Editing a minibinder against a cyanobacterial phospholipase/carboxylesterase/thioesterase protein

The target is a phospholipase/carboxylesterase/thioesterase domain-containing protein from Cyanobacteriota.

Target sequence: MHHRIVLLHGWGADADDLRPVGDALADEHPSLLDVICLSAPEARPEASGRQWYDLFPPRWDRVPEAVALLRRRLLDLADSDHPLEKTVLMGFSQGGAMSLDSGCSLPLAGVISCSGYPHPDWQPPQHHPPVLLLHGSGDPVVPVTAMESIWERLQGDRRQRVTFQDGHTIPHAALLPMQNFLGSVL

Starting binder sequence: MSSKNSLTDKGLSERMLEEARETARRLMRELREAIEEGDEEKAREVARELRKYFEDNKDIFPPALAEV

Here is the predicted structure of the unmutated complex.
């Protein structure tokens, strides 16, 4: 059985945006780590880049169908060589929100949310997989209080968080906490 | 921290902030226009939408909305 990480980009980006993160993690992982970057299903009107649902203004009413679609895609990706229980789901920003809402109800090895936020009315199941939260303390796009709101909903024996002195981004300093998390769950 | 210590493109973060501000500006403009036209029903509808937009985003984008 092989290890896998699935990456969910943020609003306005595409599947290739997080490839450098995936490659950096794979380079340091003690065994082969398969890197899958998923593209969000919707193009933005009259702009480049893709989105999981409209965010300006947010179409929260479309979140359940977006999450259901992503869960189906994740189930379809799994096979005997890359089972869900050897897969970590990671997302950034809107992709972070998607990773939590879709991934916490799947038998994943773990979930990583970078600069994410909780969807309205979202509550993870009691037996969710291990979760790592990463967030910039000065994030002007998604305030760090969004991470605190996620934190309060997670089970205390399967949650970790790291803040760093940065804004809305994944800094190089985030690589070590992510590598340590992967080593603990894969 | 500089963008060179980052694994993601900070241009997308700036684009998100501008989209959030533009949405708020559009709603404020629509409210102002409805008031100026004396369309009280439309003014109430847009005011509800504007309040909902700020309330829905206060835990996600409050710094971006504060700059409108």
């Amino acid at each position: 059985m092989h290890h896998r990480i699935v990456l969910l980009h943020g609003w306005g980006a595409d599947a290739d945006d997080l490839r450098p993160v995936g490659d950096a993690l794979a380079d340091e992982h003690p065994s082969l780590l398969d890197v899958i970057c998923l593209s969000a299903p919707e193009a933005r009107p009259e702009a480049s880049g893709r989105q999981w649902y409209d965010l300006f203004p947010p179409r929260w009413d479309r979140v359940p169908e977006a999450v259901a679609l992503l869960r189906r895609r994740l189930l379809d990706l799994a096979d005997s060589d890359h089972p869900l229980e050897k897969t970590v789901l990671m997302g950034f920003s809107q992709g972070g929100a998607m990773s939590l809402d879709s991934g916490c109800s799947l038998p994943l090895a773990g979930v990583i949310s970078c600069s994410g936020y909780p969807h309205p009315d979202w509550q993870p199941p009691q037996h969710h997989p291990p979760v790592l939260l990463l967030h910039g303390s000065g994030d002007p796009v998604v305030p760090v209080t969004a991470m605190e709101s996620i934190w309060e909903r997670l089970q205390g024996d399967r949650r970790q968080r790291v803040t760093f002195q940065d804004g809305h981004t994944i800094p190089h300093a985030a690589l070590l906490p992510m590598q340590n998390f992967l080593g603990s769950v894969l | 921290m500089s963008s060179k210590n980052s694994l993601t493109d900070k241009g997308l973060s700036e684009r998100m902030l501008e989209e959030a501000r533009e949405t708020a500006r559009r709603l404020m403009r629509e409210l102002r226009e409805a008031i100026e036209e004396g369309d009280e029903e439309k003014a109430r509808e847009v005011a509800r939408e504007l309040r909902k937009y700020f309330e829905d985003n206060k835990d996600i984008f409050p710094p971006a909305l504060a700059e409108v």

Every structure and binding outcome here is a computational prediction, not a measurement.

The first variant makes the binder edits R15Y and N57F, and it scores about level with the start. In helix 1, Y15 replaces an arginine that sits near the like charge of target R44, and it hydrogen bonds to that residue while resting against target W11. In helix 2, F57 keeps the contact with target P58 and adds F56. These contacts look favorable and don't explain the tie. The starting design remains the current lead.

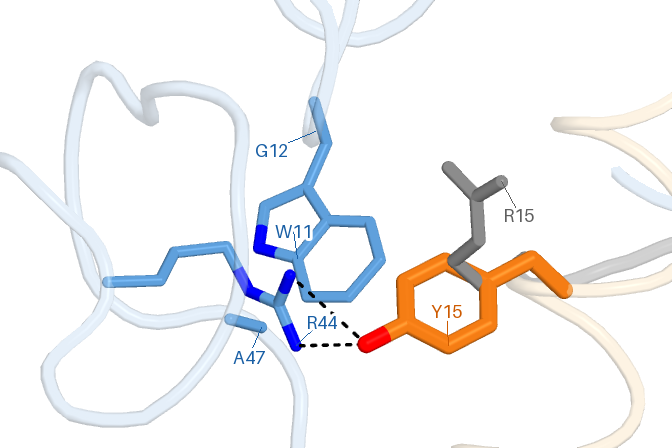
R15Y near target W11 and R44, with the old side chain gray, the new one orange and target residues blue. Each close-up shows one of several predicted models, with close polar atoms joined by dashes; the text follows the consensus of the predictions, so the two can differ.

With K58E and D59F, both in the loop after helix 2, computed binding goes up. Binder D59 only grazes target P143 and A146, whereas F59 lies against target P118, T145, A146 and S149, an uncharged patch that plausibly suits a ring. Binder E58 just brushes target P143, and binder F61 gains a backbone hydrogen bond with target V141. The contacts point toward the phenylalanine, though the edits aren't separated. Both are carried forward.

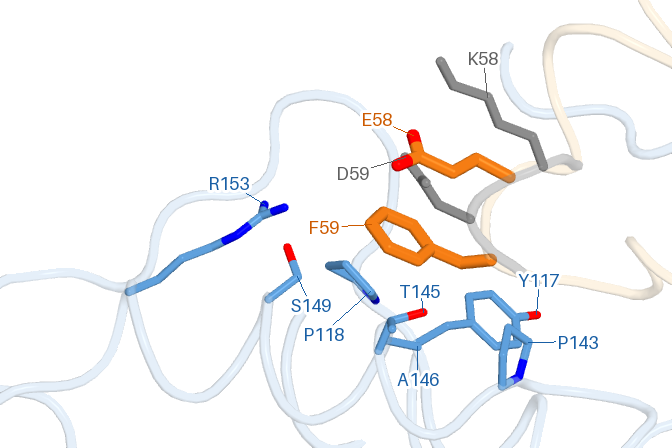
D59F and K58E with target P118, P143, T145, A146 and S149.

Combining L12S with F59I scores far below the current lead. The binder can no longer be placed reliably, so only the old contacts offer clues. Binder L12, in helix 1, covers target G12 and A13, and a small polar serine would offer them less surface. Isoleucine may also fit the patch around target P118 poorly. Either edit could be responsible, and neither is kept.

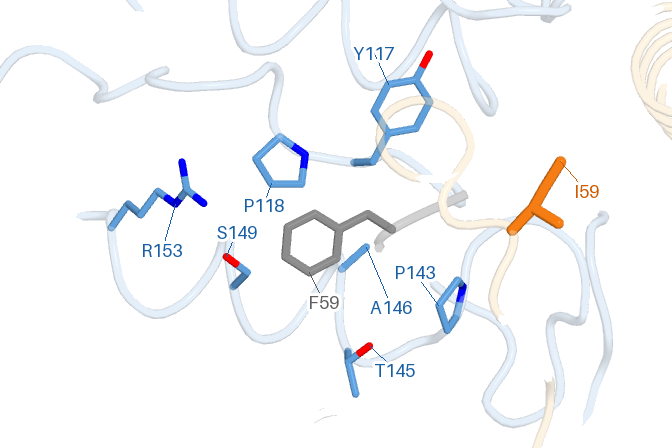
F59I laid onto the earlier design's pose, near target P118, T145, A146 and S149.

N5H together with F61L leaves computed binding essentially unchanged. Binder residue 5, in the N-terminal loop, bonds to target H172 through its backbone with either side chain. Leucine at binder position 61 reproduces the phenylalanine's contacts with target F56 and V141, including the backbone hydrogen bond, so an aromatic ring seems unnecessary there. The current lead stays.

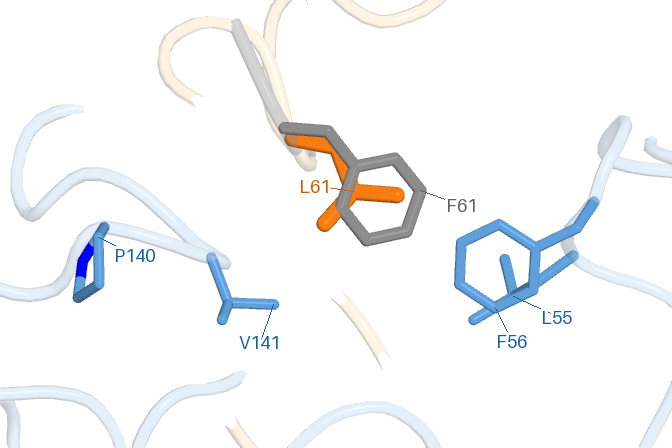
F61L beside target L55, F56, P140 and V141.

The pair F59D and P62A is predicted to destabilize the complex. Back as aspartate, binder residue 59 still meets target P118 but gives up T145, A146 and S149. In helix 3, binder P62 sits against target P143, while alanine finds no lasting partner. Both edits remove packing, so both may contribute, and both are dropped.

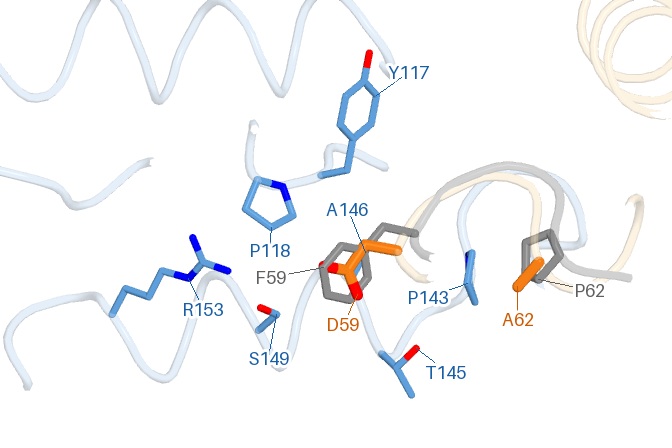
F59D and P62A with target P118, P143, T145, A146 and S149.

A variant carrying D9S and F59E roughly ties with the current lead. Binder E59 only skims the surface around target P118 and A146, and the backbone bond from binder F61 to target V141 disappears. In the N-terminal loop, however, S9 keeps its backbone bond to target D17, adds another hydrogen bond to it and removes a negative charge nearby. A gain there may offset a loss at 59, or glutamate may simply be tolerated. Neither edit is adopted.

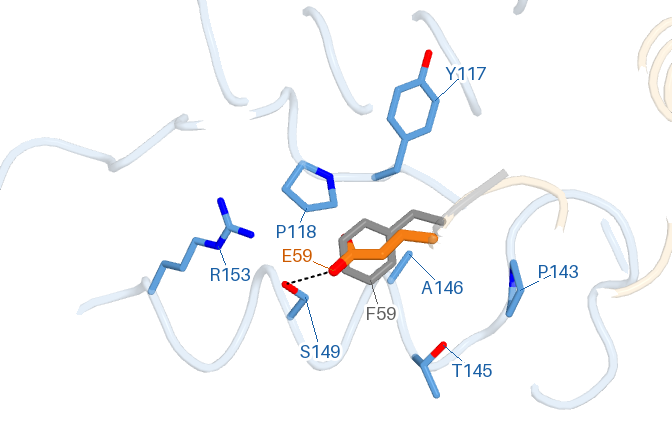
F59E near target P118, P143, A146 and S149.

Computed binding goes down sharply with M16N and N57I, and no dependable bound arrangement emerges. In the current lead, M16 reaches from helix 1 to target W11, F56 and V141, a hydrophobic group that a short polar asparagine would probably serve badly. Binder N57 touches target P58, and a beta-branched isoleucine could sit awkwardly at that end of helix 2. The blame can't be divided, and the pair is discarded.

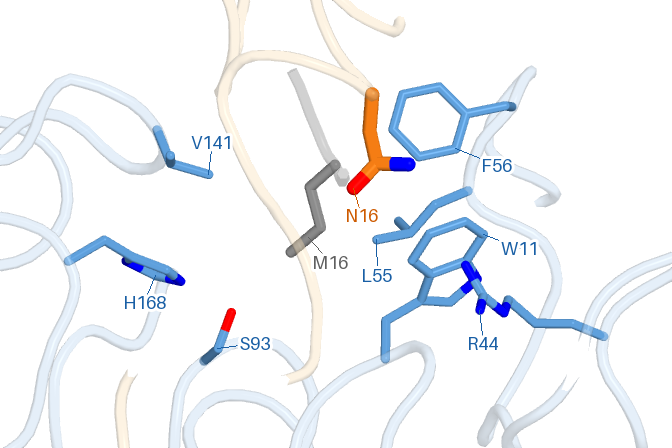
M16N among target W11, L55, F56 and V141.

D9Y plus T23R is far inferior by the score. This variant has no trustworthy placement to inspect. Before the edits, binder D9 bonds through its backbone to target D17, and binder T23 in helix 1 fits against target F56 and P57. Both replacements are much larger, so crowding is a reasonable guess, particularly for a long charged arginine against those nonpolar residues. The current lead is unchanged.

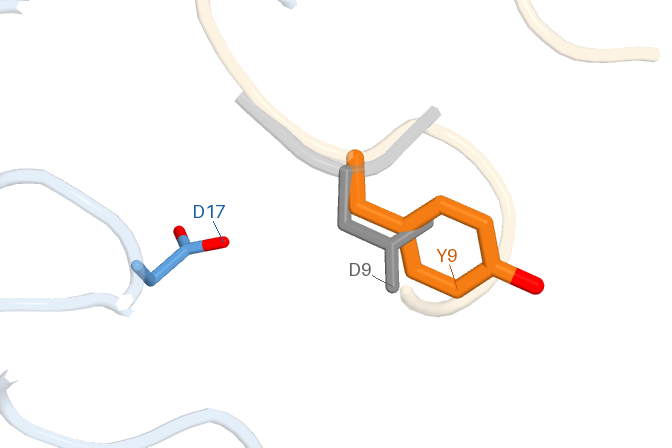
D9Y next to target D17.

Making E19G and F61Y together is expected to hurt badly, and the prediction leaves the binder's position uncertain. Binder E19 lies against target W11 and F56. Glycine would remove that side chain contact and could loosen helix 1. At binder position 61, tyrosine would bring a hydroxyl toward the nonpolar target F56 and V141, where it may lack room or a partner. Both explanations are inferences, and neither edit survives.

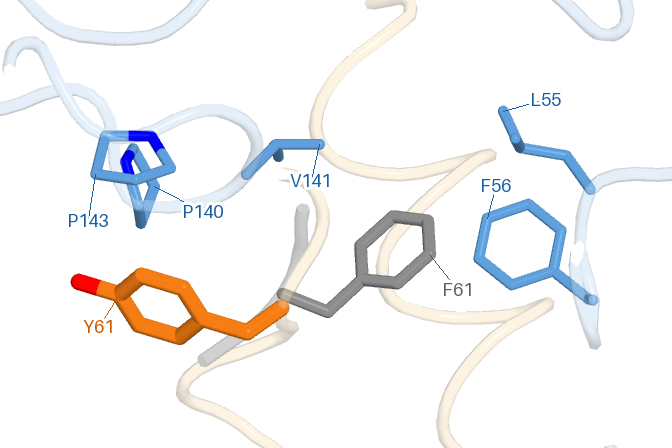
F61Y with target L55, F56, V141 and P143.

At the same positions, E19A and F61A score above the current lead. Binder A19 still contacts target W11 and F56, now as an uncharged residue that favors a helix. Binder A61 gives up the ring's packing but holds the backbone bond with target V141. Nearby, binder I60 now meets target F56, binder T23 bonds to that residue's backbone, and binder F59 reaches target Y117. Smaller side chains may let these neighbors settle closer. Both alanines enter the current lead.

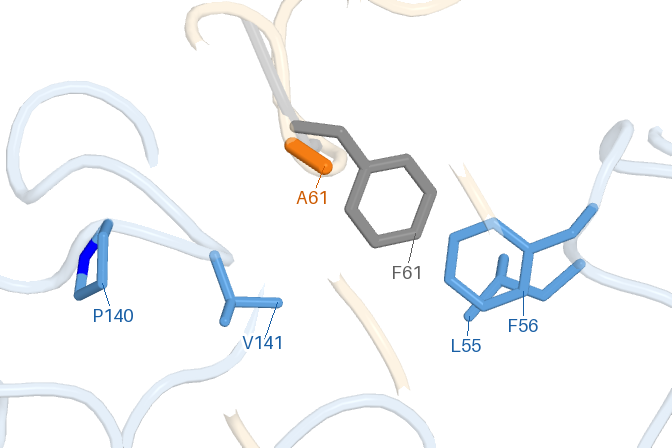
F61A beside target L55, F56, P140 and V141.

With K4P and F59Q, computed binding goes down. Binder residue 4, in the N-terminal loop, hardly reaches target H172 in either form. Binder Q59 trades the ring's broad contact for glancing ones with target P118, V141, V142 and P143, and packing also lapses between binder L17 and target P140. Losing the ring is a plausible cause, but glutamate was tolerated there in another pairing, and proline could constrain the loop. The variant is set aside.

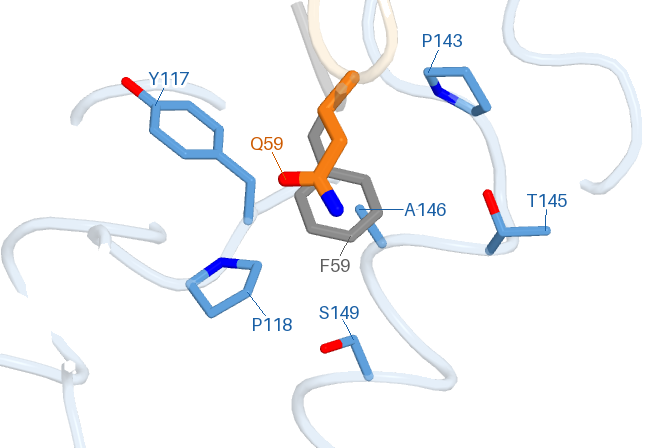
F59Q near target Y117, P118, P143 and A146.

A61S and P63E are expected neither to help nor to hurt. Serine preserves the backbone bond to target V141, consistent with the main chain doing the work at binder position 61. In helix 3, binder P63 has only a marginal contact with target P140, so little seems lost when glutamate makes no steady one. The current lead keeps A61 and P63.

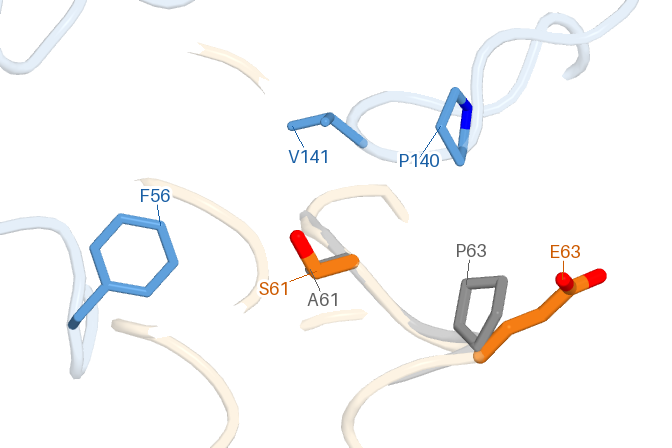
A61S and P63E with target F56, P140 and V141.

The score also holds about steady for D9L with T23G. Binder L9 keeps the backbone bond to target D17, rests against it and removes a close pairing of negative charges. Binder G23 loses the threonine's hydrogen bond and most of its contact with target F56 and P57, although binder Y53 picks up contact with target F56. Gains and losses may cancel. Neither edit goes forward.

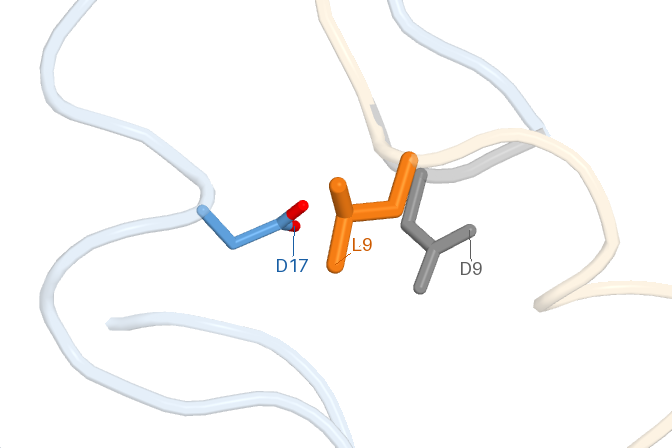
D9L next to target D17.

Pairing S13A with A61V makes no clear difference to computed binding. In helix 1, A13 settles against target H168, which the serine only brushes. Binder V61 retains the backbone bond with target V141 and adds side chain contact, while binder L65 reaches target P140. The extra packing brings no evident benefit, so the current lead stands.

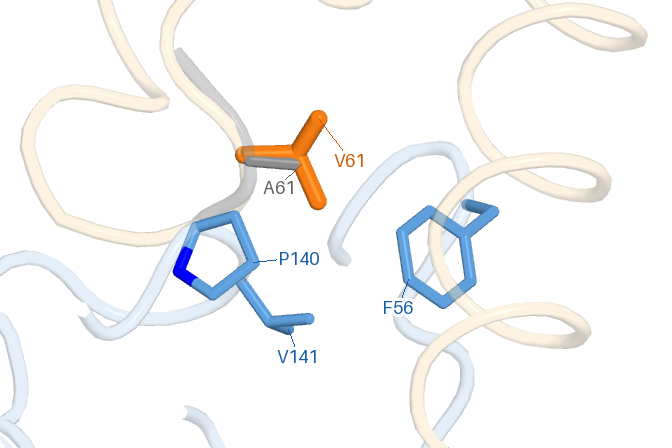
A61V beside target F56, P140 and V141.

The variant with S6V and A61G is inferior by the score. Binder S6, in the N-terminal loop, hydrogen bonds to target T169, and valine, lacking a hydroxyl, makes no stable contact. Binder G61 loses the backbone bond with target V141 that alanine, serine and valine all keep, perhaps because glycine makes the loop more flexible. Either missing bond could matter, and both edits are rejected.

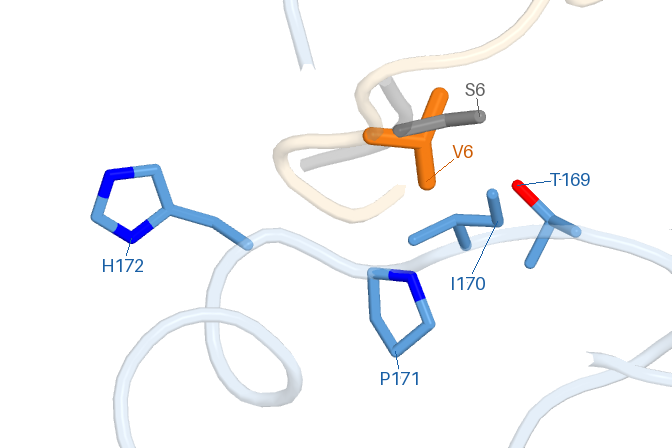
S6V with target T169, I170, P171 and H172.

L17Q and N57M are predicted to stabilize the complex. In helix 1, Q17 covers target P140 and V141 as leucine does. In helix 2, M57 keeps target P58 and extends to F56, a nonpolar pair that should suit a flexible hydrophobic side chain. Binder D56 also gains packing against target P58 and exchanges its backbone bond to target W60 for another hydrogen bond to that residue. Phenylalanine at 57 reached the same pair earlier without a gain, so that contact alone may not be the explanation. Both edits are kept.

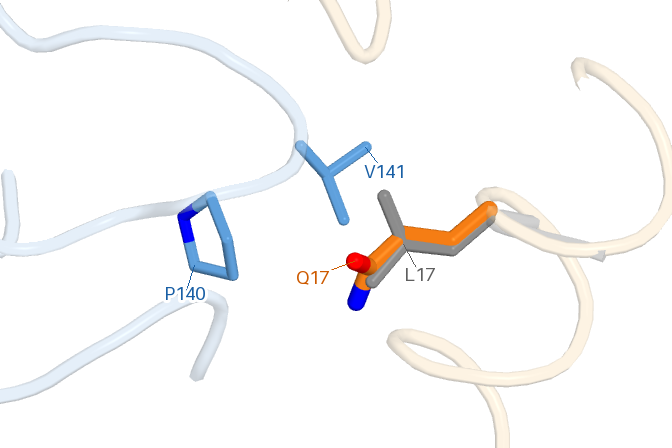
L17Q beside target P140 and V141.

That variant is the best overall. It carries L17Q, E19A, N57M, K58E, D59F and F61A, scores far above the start and has a confidently predicted interface.

Final binder sequence: MSSKNSLTDKGLSERMQEAARETARRLMRELREAIEEGDEEKAREVARELRKYFEDMEFIAPPALAEV

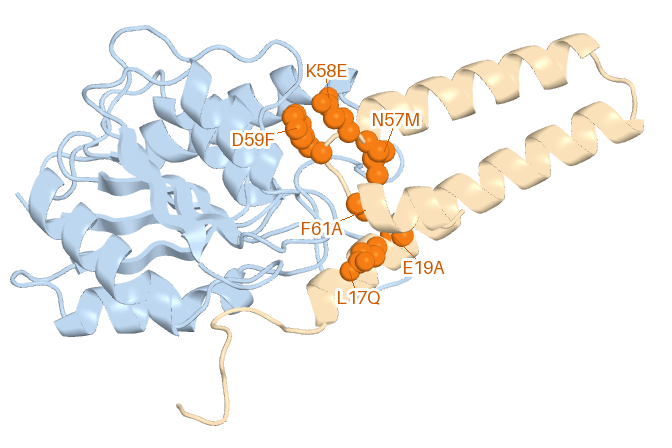
The whole final complex, with the target pale blue, the binder pale orange and side chains that differ from the start as orange spheres.

For this target, the predictions favor a binder that covers the nonpolar surface around target W11, F56, P58 and V141. Helix 1 does this with hydrophobic M16 and the small A19, A20 and T23, helped by Y53 and M57 in helix 2 and I60 in the following loop. Binder L12 covers target G12 and A13, and binder position 17 accepts leucine or glutamine. The binder's N-terminal loop adds hydroxyls at S6 and T8 for target T169, a hydrophobic L7 against target V21, I170 and L175, and backbone bonds to target I170 and H172.

After helix 2, the predictions favor phenylalanine at binder position 59 for the patch around target P118 and A146, although glutamate ties when paired with D9S. Position 61 seems mainly to need its backbone bond with target V141, for which alanine suffices, and binder P62 supplies the contact with target P143.

Since the edits came in pairs, the things to avoid are suspects rather than proven causes. On the binder, they are small polar residues at 12 and 16, glycine at 19 or 61, tyrosine at 9 or 61, arginine at 23, isoleucine at 57, aspartate, glutamine or isoleucine at 59, and loss of the S6 hydroxyl or the P62 ring.